# Nanobody variants against a DUF3055 domain-containing protein

An arginine on a strand of the target, a DUF3055 domain-containing protein from Alicyclobacillaceae, marks the site where the starting nanobody places its CDR3 loop. All structures and effects described here are computed predictions, and none is confirmed by experiment.

Target sequence: MQDDALMYEELESTETRYVGYIGEKDRLDFVITRTAHFYGKKLVACLQTRRIAILDANEAEDPELLVELFDIDTHEAYSLANFLSGRLSV

Starting nanobody: QVQLQESGGGLVQAGGSLRLSCAGSGRISDFLAVAWFRQAPGKEREFVSSIDIRSGDTVYRDSVKGRFTIARDNAANAVYLQMNSLKPEDTAVYYCAAATPGHLGLYWGQGTQVTVSS

This is the structural model for those sequences.
């Protein structure tokens, strides 16, 4: 049977961090996975907005990028940029 | 389902102090975080302070740093907000909020009025 469309497979044991951020109006939960798969960038999921991105600490410093990636309110993004960049540096 | 109730609000002169308390229907030790928000008439609700229940780490909005202290009261199964050196601009309804595992939103209390007279 050749109906499998497997393009690649890789197994990795990873550390995953759950970080909570309480902004001006709401709670945001980020799931951050440290992995070799993305060459120094981390896999980051925002649970509330169901958005996932691959980014590093430098990219997280840009609030406009965070709005686009995570579908969050603009006024939250400026405070979040500082917070998230710090969590991605560790 | 979590139910939160604030207490300790009231009228106080500028420079005075109040202590707000937030009690929940469940154990505070099971929460991820507790926060205080406030809303003045005609304004949007704003963050005041939060405490990470497990680590004890705290966060404060800049305008209240050094004046307000958030802390957990294990004996009372509550979180309190000690508000010192109160200013008229601190006048608002203060809300307790909780973040718990398995729920993506915040649970909210009913609010308690704080009024600071000049």
């Amino acid at each position: 049977m050749q109906d499998d469309a497997l393009m690649y497979e890789e197994l990795e044991s990873t550390e995953t961090r759950y970080v909570g951020y309480i902004g001006e109006k709401d709670r945001l939960d980020f799931v951050i996975t440290r992995t070799a798969h993305f060459y120094g960038k981390k896999l980051v999921a925002c649970l509330q907005t169901r958005r996932i991105a691959i980014l590093d600490a430098n990219e997280a410093e840009d609030p406009e990028l965070l709005v686009e990636l995570f579908d969050i309110d603009t006024h939250e993004a400026y405070s979040l940029a500082n917070f998230l960049s710090g969590r991605l540096s560790v | 389902q979590v139910q939160l109730q604030e207490s300790g609000g009231g009228l106080v002169q500028a420079g005075g102090s109040l202590r707000l308390s937030c009690a929940g229907s469940g154990r505070i030790s099971d929460f991820l975080a507790v926060a205080w928000f406030r809303q003045a008439p005609g304004k949007e609700r704003e963050f005041v302070s939060s405490i990470d229940i497990r680590s004890g780490d705290t966060v404060y909005r800049d305008s209240v740093k050094g004046r307000f202290t958030i802390a957990r009261d294990n004996a009372a199964n509550a979180v309190y907000l000690q508000m010192n050196s109160l200013k008229p601009e601190d006048t608002a309804v203060y809300y307790c909020a909780a973040a718990t595992p398995g729920h993506l939103g915040l649970y909210w209390g009913q609010g308690t009025q704080v009024t600071v007279s000049s």

Numbering is sequential along each chain rather than by an antibody scheme, and residues are the binder's unless assigned to the target. CDR3 meets the arginine, target R27, along with target D26, L47 and Q48. A35, F37 and F47 cover target I22, while E44 and R61 form salt bridges with target K25 and E24, respectively. Each variant is compared with the baseline, the best design so far.

## A99E, T100D and L104W

In the starting design, A99 rests against target R27 and T100 forms a backbone hydrogen bond with it, while L104 contacts target L47 and Q48. The changes are expected to reduce affinity sharply. No reliable pose emerges, possibly because the larger side chains crowd the site.

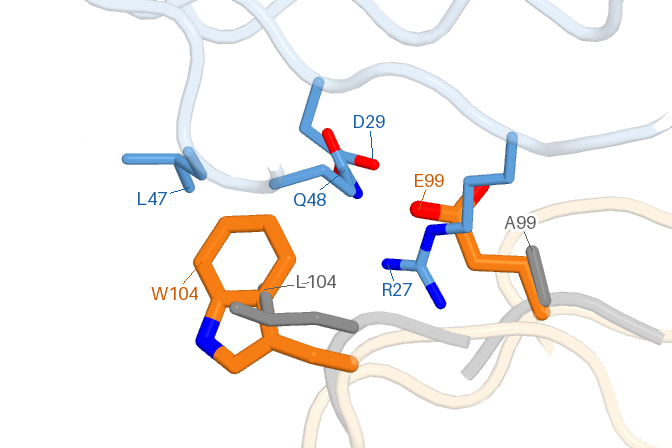
L104W and A99E are overlaid on the baseline pose, with old side chains gray, new ones orange and target R27, D29, L47 and Q48 blue. Only one of the repeated predictions is pictured each time, with dashes for its possible hydrogen bonds; the description keeps to bonds found in a majority of the models.

## A99P, L104M and L106M

A99 lies against target R27, L104 against target L47 and Q48, and L106 against target D26 and R27. Reduced affinity is expected. The variant cannot be placed with confidence; proline may restrict the loop, and flexible methionines may fit less snugly than leucines.

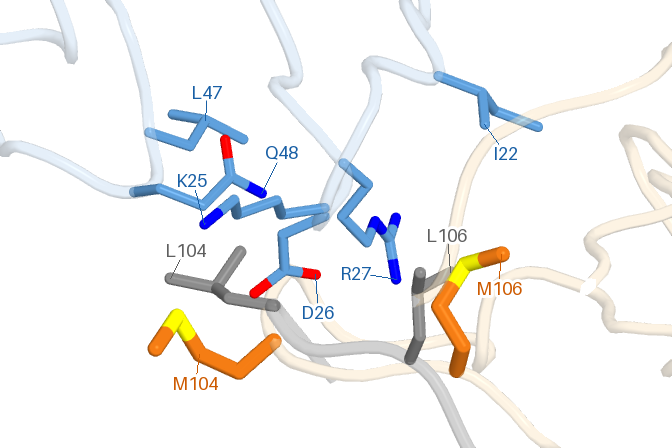
L104M and L106M appear beside target D26, R27, L47 and Q48.

## R54K, G105D and L106F

R54 in CDR2 has no stable target contact, G105 makes a backbone hydrogen bond to target R27, and L106 meets target D26 and R27. This variant is expected to enhance affinity and becomes the baseline.

F106 keeps the leucine's contacts and also reaches target I22, so its larger nonpolar surface plausibly contributes. D105 only grazes target R27, and K54 remains unengaged. E44 now presses against target K25, R45 bonds to that lysine's backbone, and E46 approaches the like-charged target E24. The backbone bonds from F47 to target E24 and from T100 to target R27 disappear, as does the packing of A99.

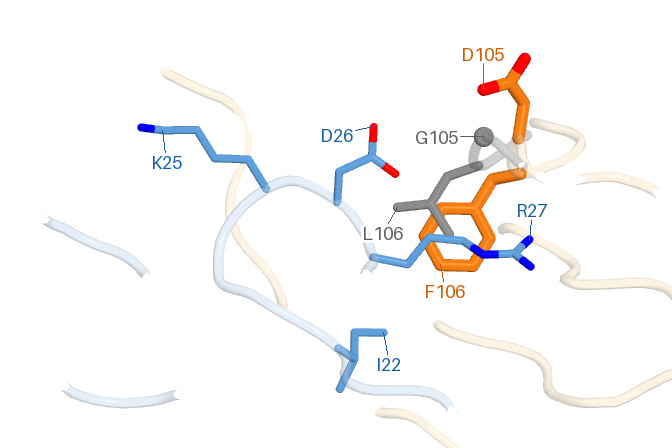
L106F and G105D are shown with target I22, K25, D26 and R27.

## T100A, L104R and F106Y

T100 now only brushes target R27, L104 rests on target L47, and F106 spans target I22, D26 and R27. A large reduction in affinity is expected. The binding geometry is uncertain, but added charge and polarity may suit these packing positions poorly.

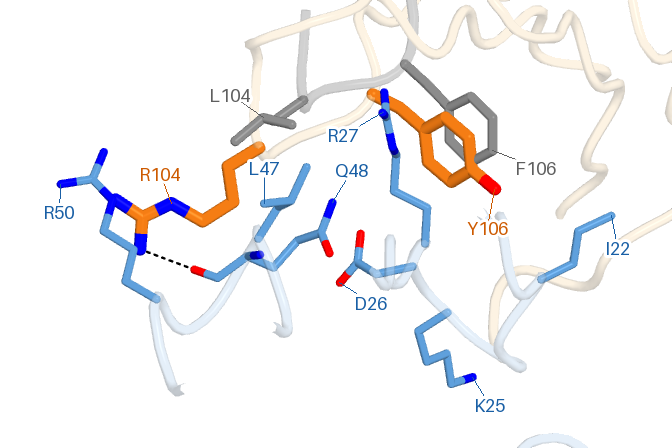
L104R and F106Y are drawn near target I22, R27, L47, Q48 and R50.

## T100V and L104P

T100 has marginal contact with target R27, and L104 sits against target L47. Replacing both is expected to reduce affinity greatly. V100 stays marginal, while P104 makes a backbone hydrogen bond to target Q48 but leaves target L47. R45 also loses its bond to target K25, and either loss could contribute.

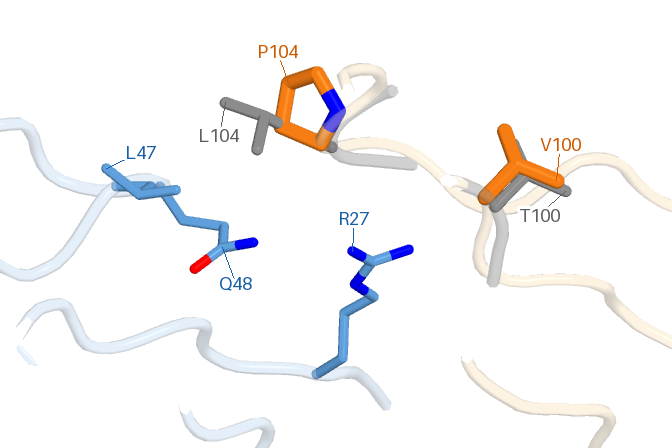
L104P and T100V appear with target R27, L47 and Q48.

## L104G and F106M

L104 covers target L47, and F106 covers target I22, D26 and R27. Predicted affinity falls steeply. No dependable pose is found, consistent with giving up both the leucine side chain and the aromatic ring.

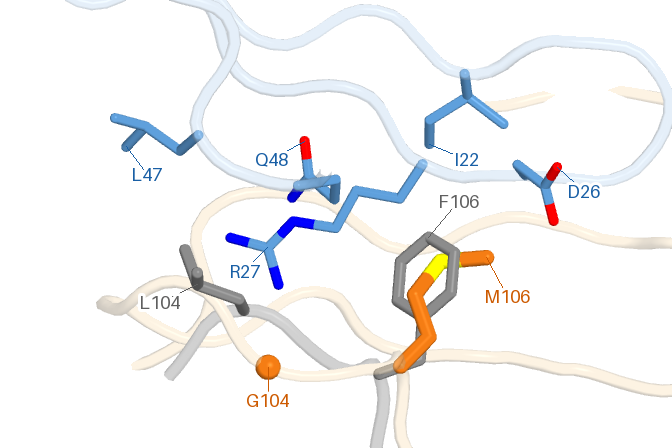
F106M and L104G are shown beside target I22, D26, R27, L47 and Q48.

## A99G, T100V and D105S

A99, T100 and D105 each touch target R27 only lightly. Together the changes are expected to enhance affinity, and all are carried forward.

S105 restores a backbone hydrogen bond to target R27, while G99 and V100 remain peripheral. A35 gains packing against target I22 and F37 against target E24, and F47 recovers its backbone bond to target E24. Smaller residues at 99 and 105 may let the nanobody seat more closely.

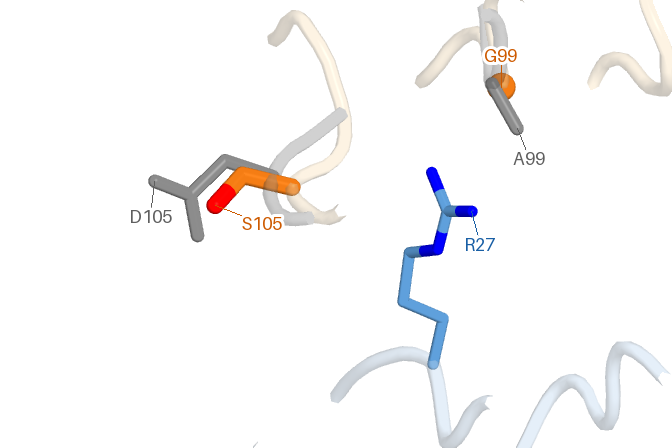
D105S and A99G are drawn next to target R27.

## L104Y, S105F and F106P

In this baseline, L104 contacts target D29 and L47 and has a backbone bond to target Q48. S105 bonds to target R27, and F106 lies across target I22, D26 and R27. The variant is expected to reduce affinity severely. Its pose is unresolved; adjacent rings followed by a proline could distort the loop.

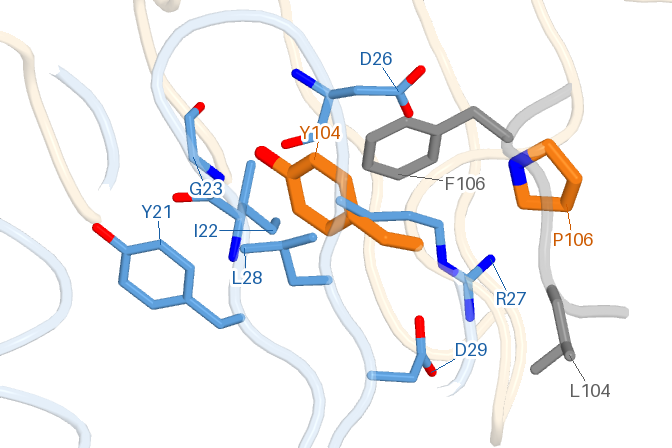
L104Y and F106P are overlaid on the baseline pose near target I22, D26, R27 and D29.

## S50W, S105Q and F106G

S50 in CDR2 skims target I22, which F106 also contacts, and S105 bonds to target R27. Much lower affinity is expected. The variant has no reliable placement, perhaps because tryptophan crowds target I22 while glycine removes existing packing.

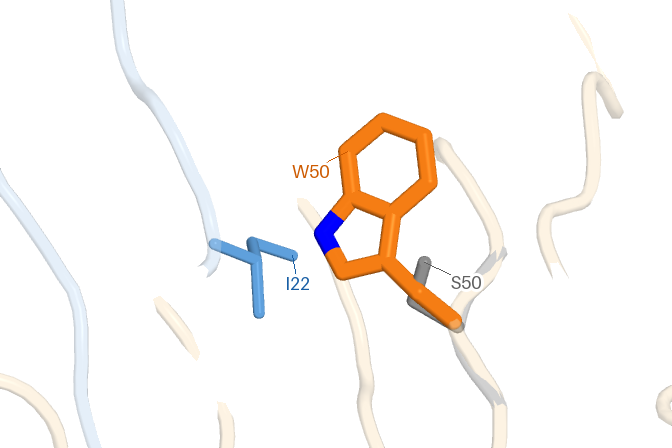
S50W is overlaid on the baseline pose beside target I22.

## L104F, S105A and F106M

The original residues run from target D29, L47 and Q48 past target R27 to target I22 and D26. These changes are expected to reduce affinity strongly. The pose is uncertain, but the replacements are all nonpolar, which suggests that hydrophobicity alone is insufficient here.

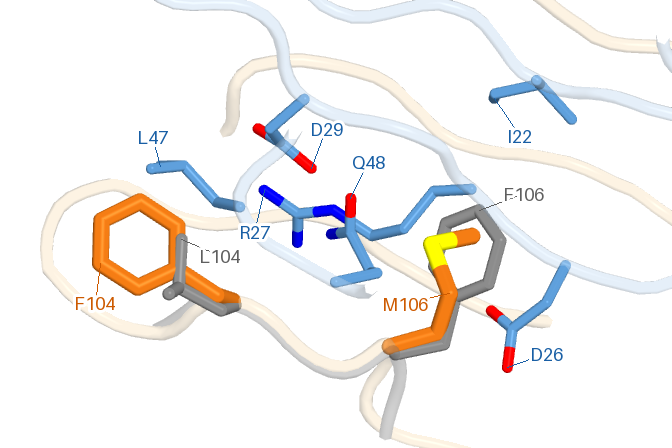
L104F and F106M appear with target I22, R27, D29 and L47.

## G99H and S105F

G99 grazes target R27, and S105 holds a backbone bond to it. Expected affinity drops sharply. No clear pose results, and bulky rings may simply lack room beside the target arginine.

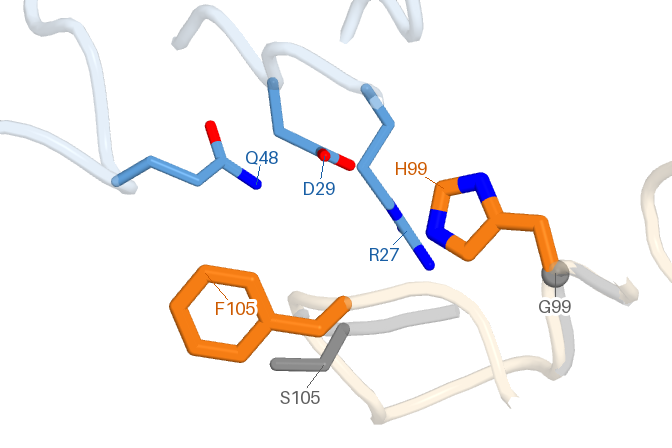
G99H and S105F are overlaid on the baseline pose near target R27, D29 and Q48.

## V100M, L104Y and F106V

V100 brushes target R27, L104 fits against target D29 and L47, and F106 meets target I22, D26 and R27. The combination is expected to reduce affinity greatly. New contacts cannot be assigned, though valine may be too short at 106 and tyrosine too large at 104.

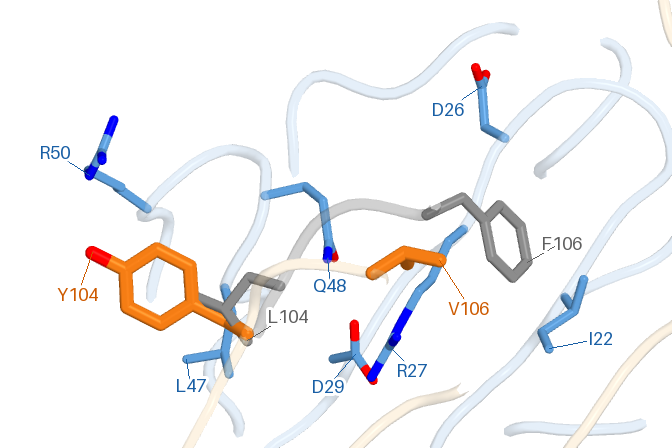
L104Y and F106V are shown with target I22, R27, D29, L47 and R50.

## L104T, S105G and F106I

L104 leans on target D29 and L47, while S105 and F106 engage target R27 and the ring extends to target I22. A steep loss of affinity is expected. No trustworthy pose emerges; the β-branched replacements may lack the reach of leucine and phenylalanine.

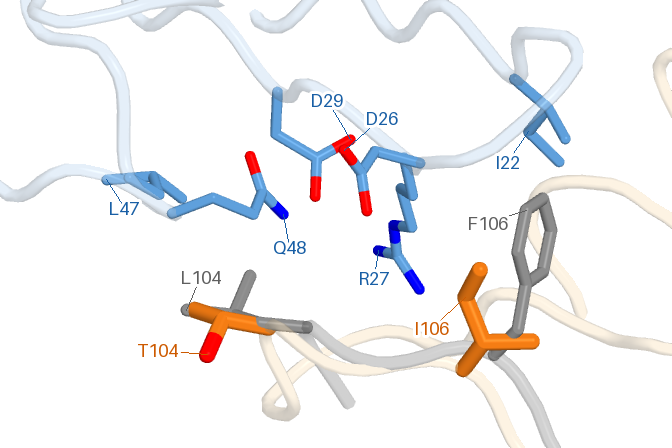
L104T and F106I are drawn beside target I22, R27, D29 and L47.

## H103W and L104T

H103 forms a backbone hydrogen bond to target R27, and L104 contacts target D29, L47 and Q48. This pair is expected to reduce affinity heavily. With the pose undetermined, contacts cannot show whether added bulk at 103 or lost nonpolar surface at 104 matters more.

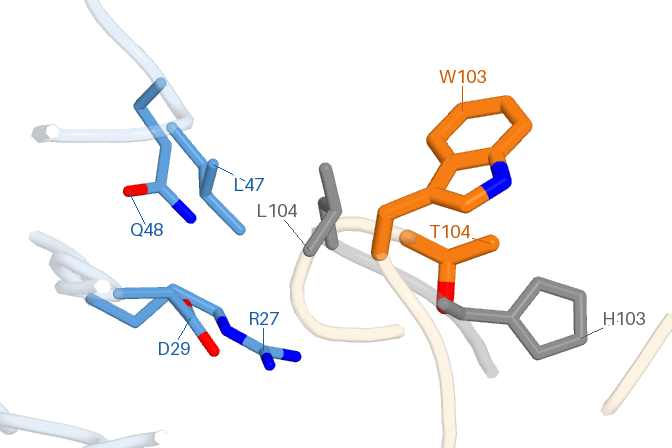
L104T and H103W are overlaid on the baseline pose near target R27, D29, L47 and Q48.

## D52N and D57T

Neither CDR2 aspartate has a lasting contact with the target. The changes are expected to enhance affinity, and both enter the baseline. N52 and T57 are equally unengaged, so contacts do not explain the gain. Removing negative charge might ease long-range repulsion from this acidic target.

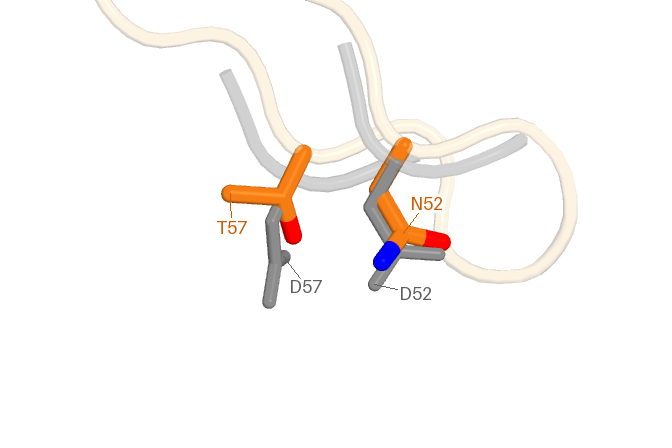
D52N and D57T are shown with no target residue close enough to draw.

## G99A and S105G

G99 lies at the fringe of target R27, to which S105 makes a backbone bond. The variant is expected to reduce affinity sharply. A99 and G105 preserve those contacts, while L104 gains a backbone bond to target R27 and loses its packing against target D29. A shift in loop shape may be responsible, although these modest differences hardly explain the size of the effect.

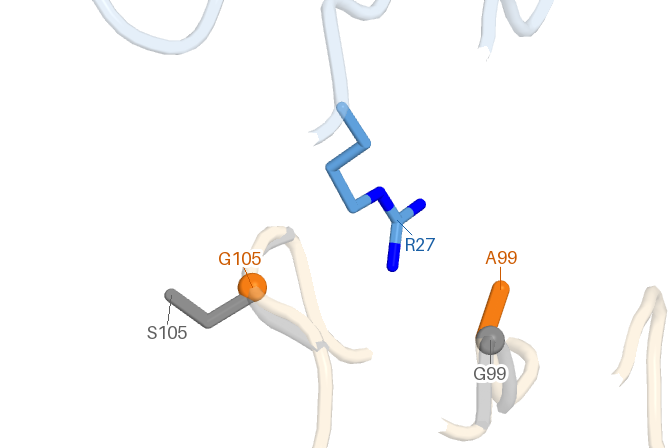
S105G and G99A appear beside target R27.

## L104D and S105G

L104 rests on target D29 and L47 with a backbone bond to target Q48, and S105 bonds to target R27. Lower affinity is expected. Both backbone bonds persist, but D104 loses the leucine's packing, and its charge may be unfavorable near target D29.

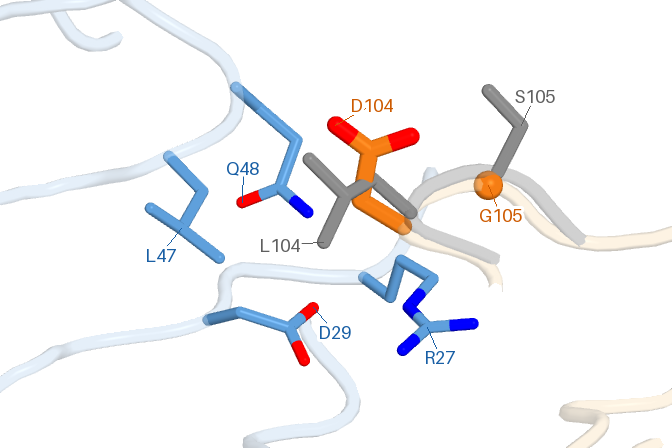
L104D and S105G are drawn with target R27, D29, L47 and Q48.

## S105P and F106Y

S105 has its backbone bond to target R27, and F106 lies over target I22, D26 and R27. These changes are expected to reduce affinity greatly. The pose is unreliable; proline removes a backbone hydrogen bond donor, and the tyrosine hydroxyl may be hard to accommodate.

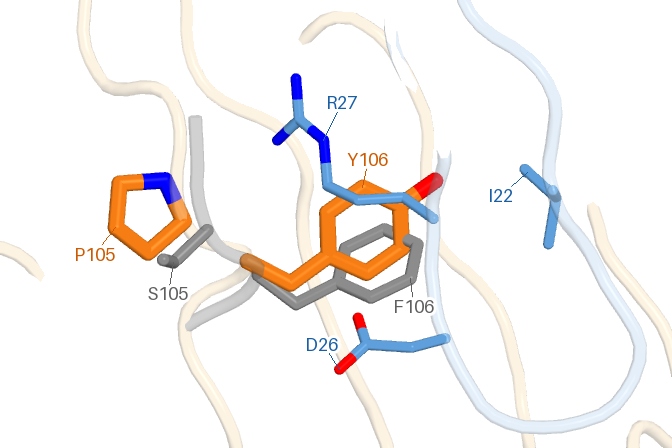
F106Y and S105P are overlaid on the baseline pose near target I22, D26 and R27.

## The final design

The best design carries D52N, R54K, D57T, A99G, T100V, G105S and L106F. Its interface is predicted with confidence, and the changes together are expected to enhance affinity greatly over the start.

Final nanobody: QVQLQESGGGLVQAGGSLRLSCAGSGRISDFLAVAWFRQAPGKEREFVSSINIKSGTTVYRDSVKGRFTIARDNAANAVYLQMNSLKPEDTAVYYCAAGVPGHLSFYWGQGTQVTVSS

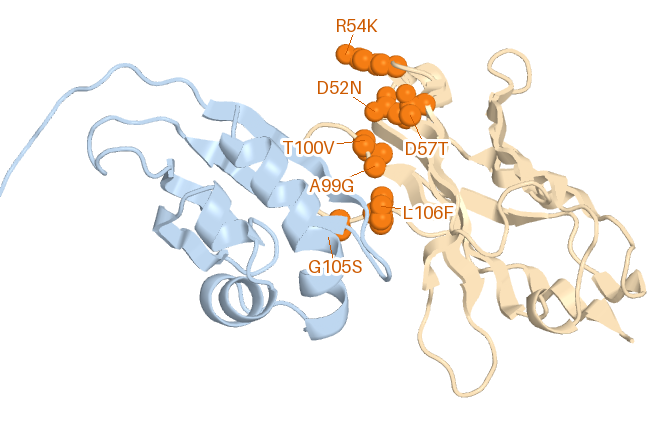
The final complex shows the target in pale blue and the binder in pale orange, with changed side chains as orange spheres.

## What the predictions favor

Every variant combines several changes, so preferences at single positions are inferences. The modelled interface rests on binder residues 103 to 106, with H103 and S105 making backbone hydrogen bonds to target R27. The predictions favor leucine at 104 against target D29 and L47, and phenylalanine at 106 across target I22, D26 and R27. Every variant replacing L104 or F106 has lower predicted affinity. Small residues appear to suit 99 and 105, particularly glycine paired with serine.

Outside CDR3, the nonpolar A35, F37 and F47 cover target I22, E24 and K25, while R61, E44 and R45 pair with the opposite charges of target E24, K25 and D26. These binder positions are never varied, so alternatives remain untested. Neutral residues are favored over the aspartate pair at 52 and 57, for reasons that remain uncertain. The predictions argue against prolines at the CDR3 contact positions, bulky residues at 99 or 105, and charged or shortened side chains at 104.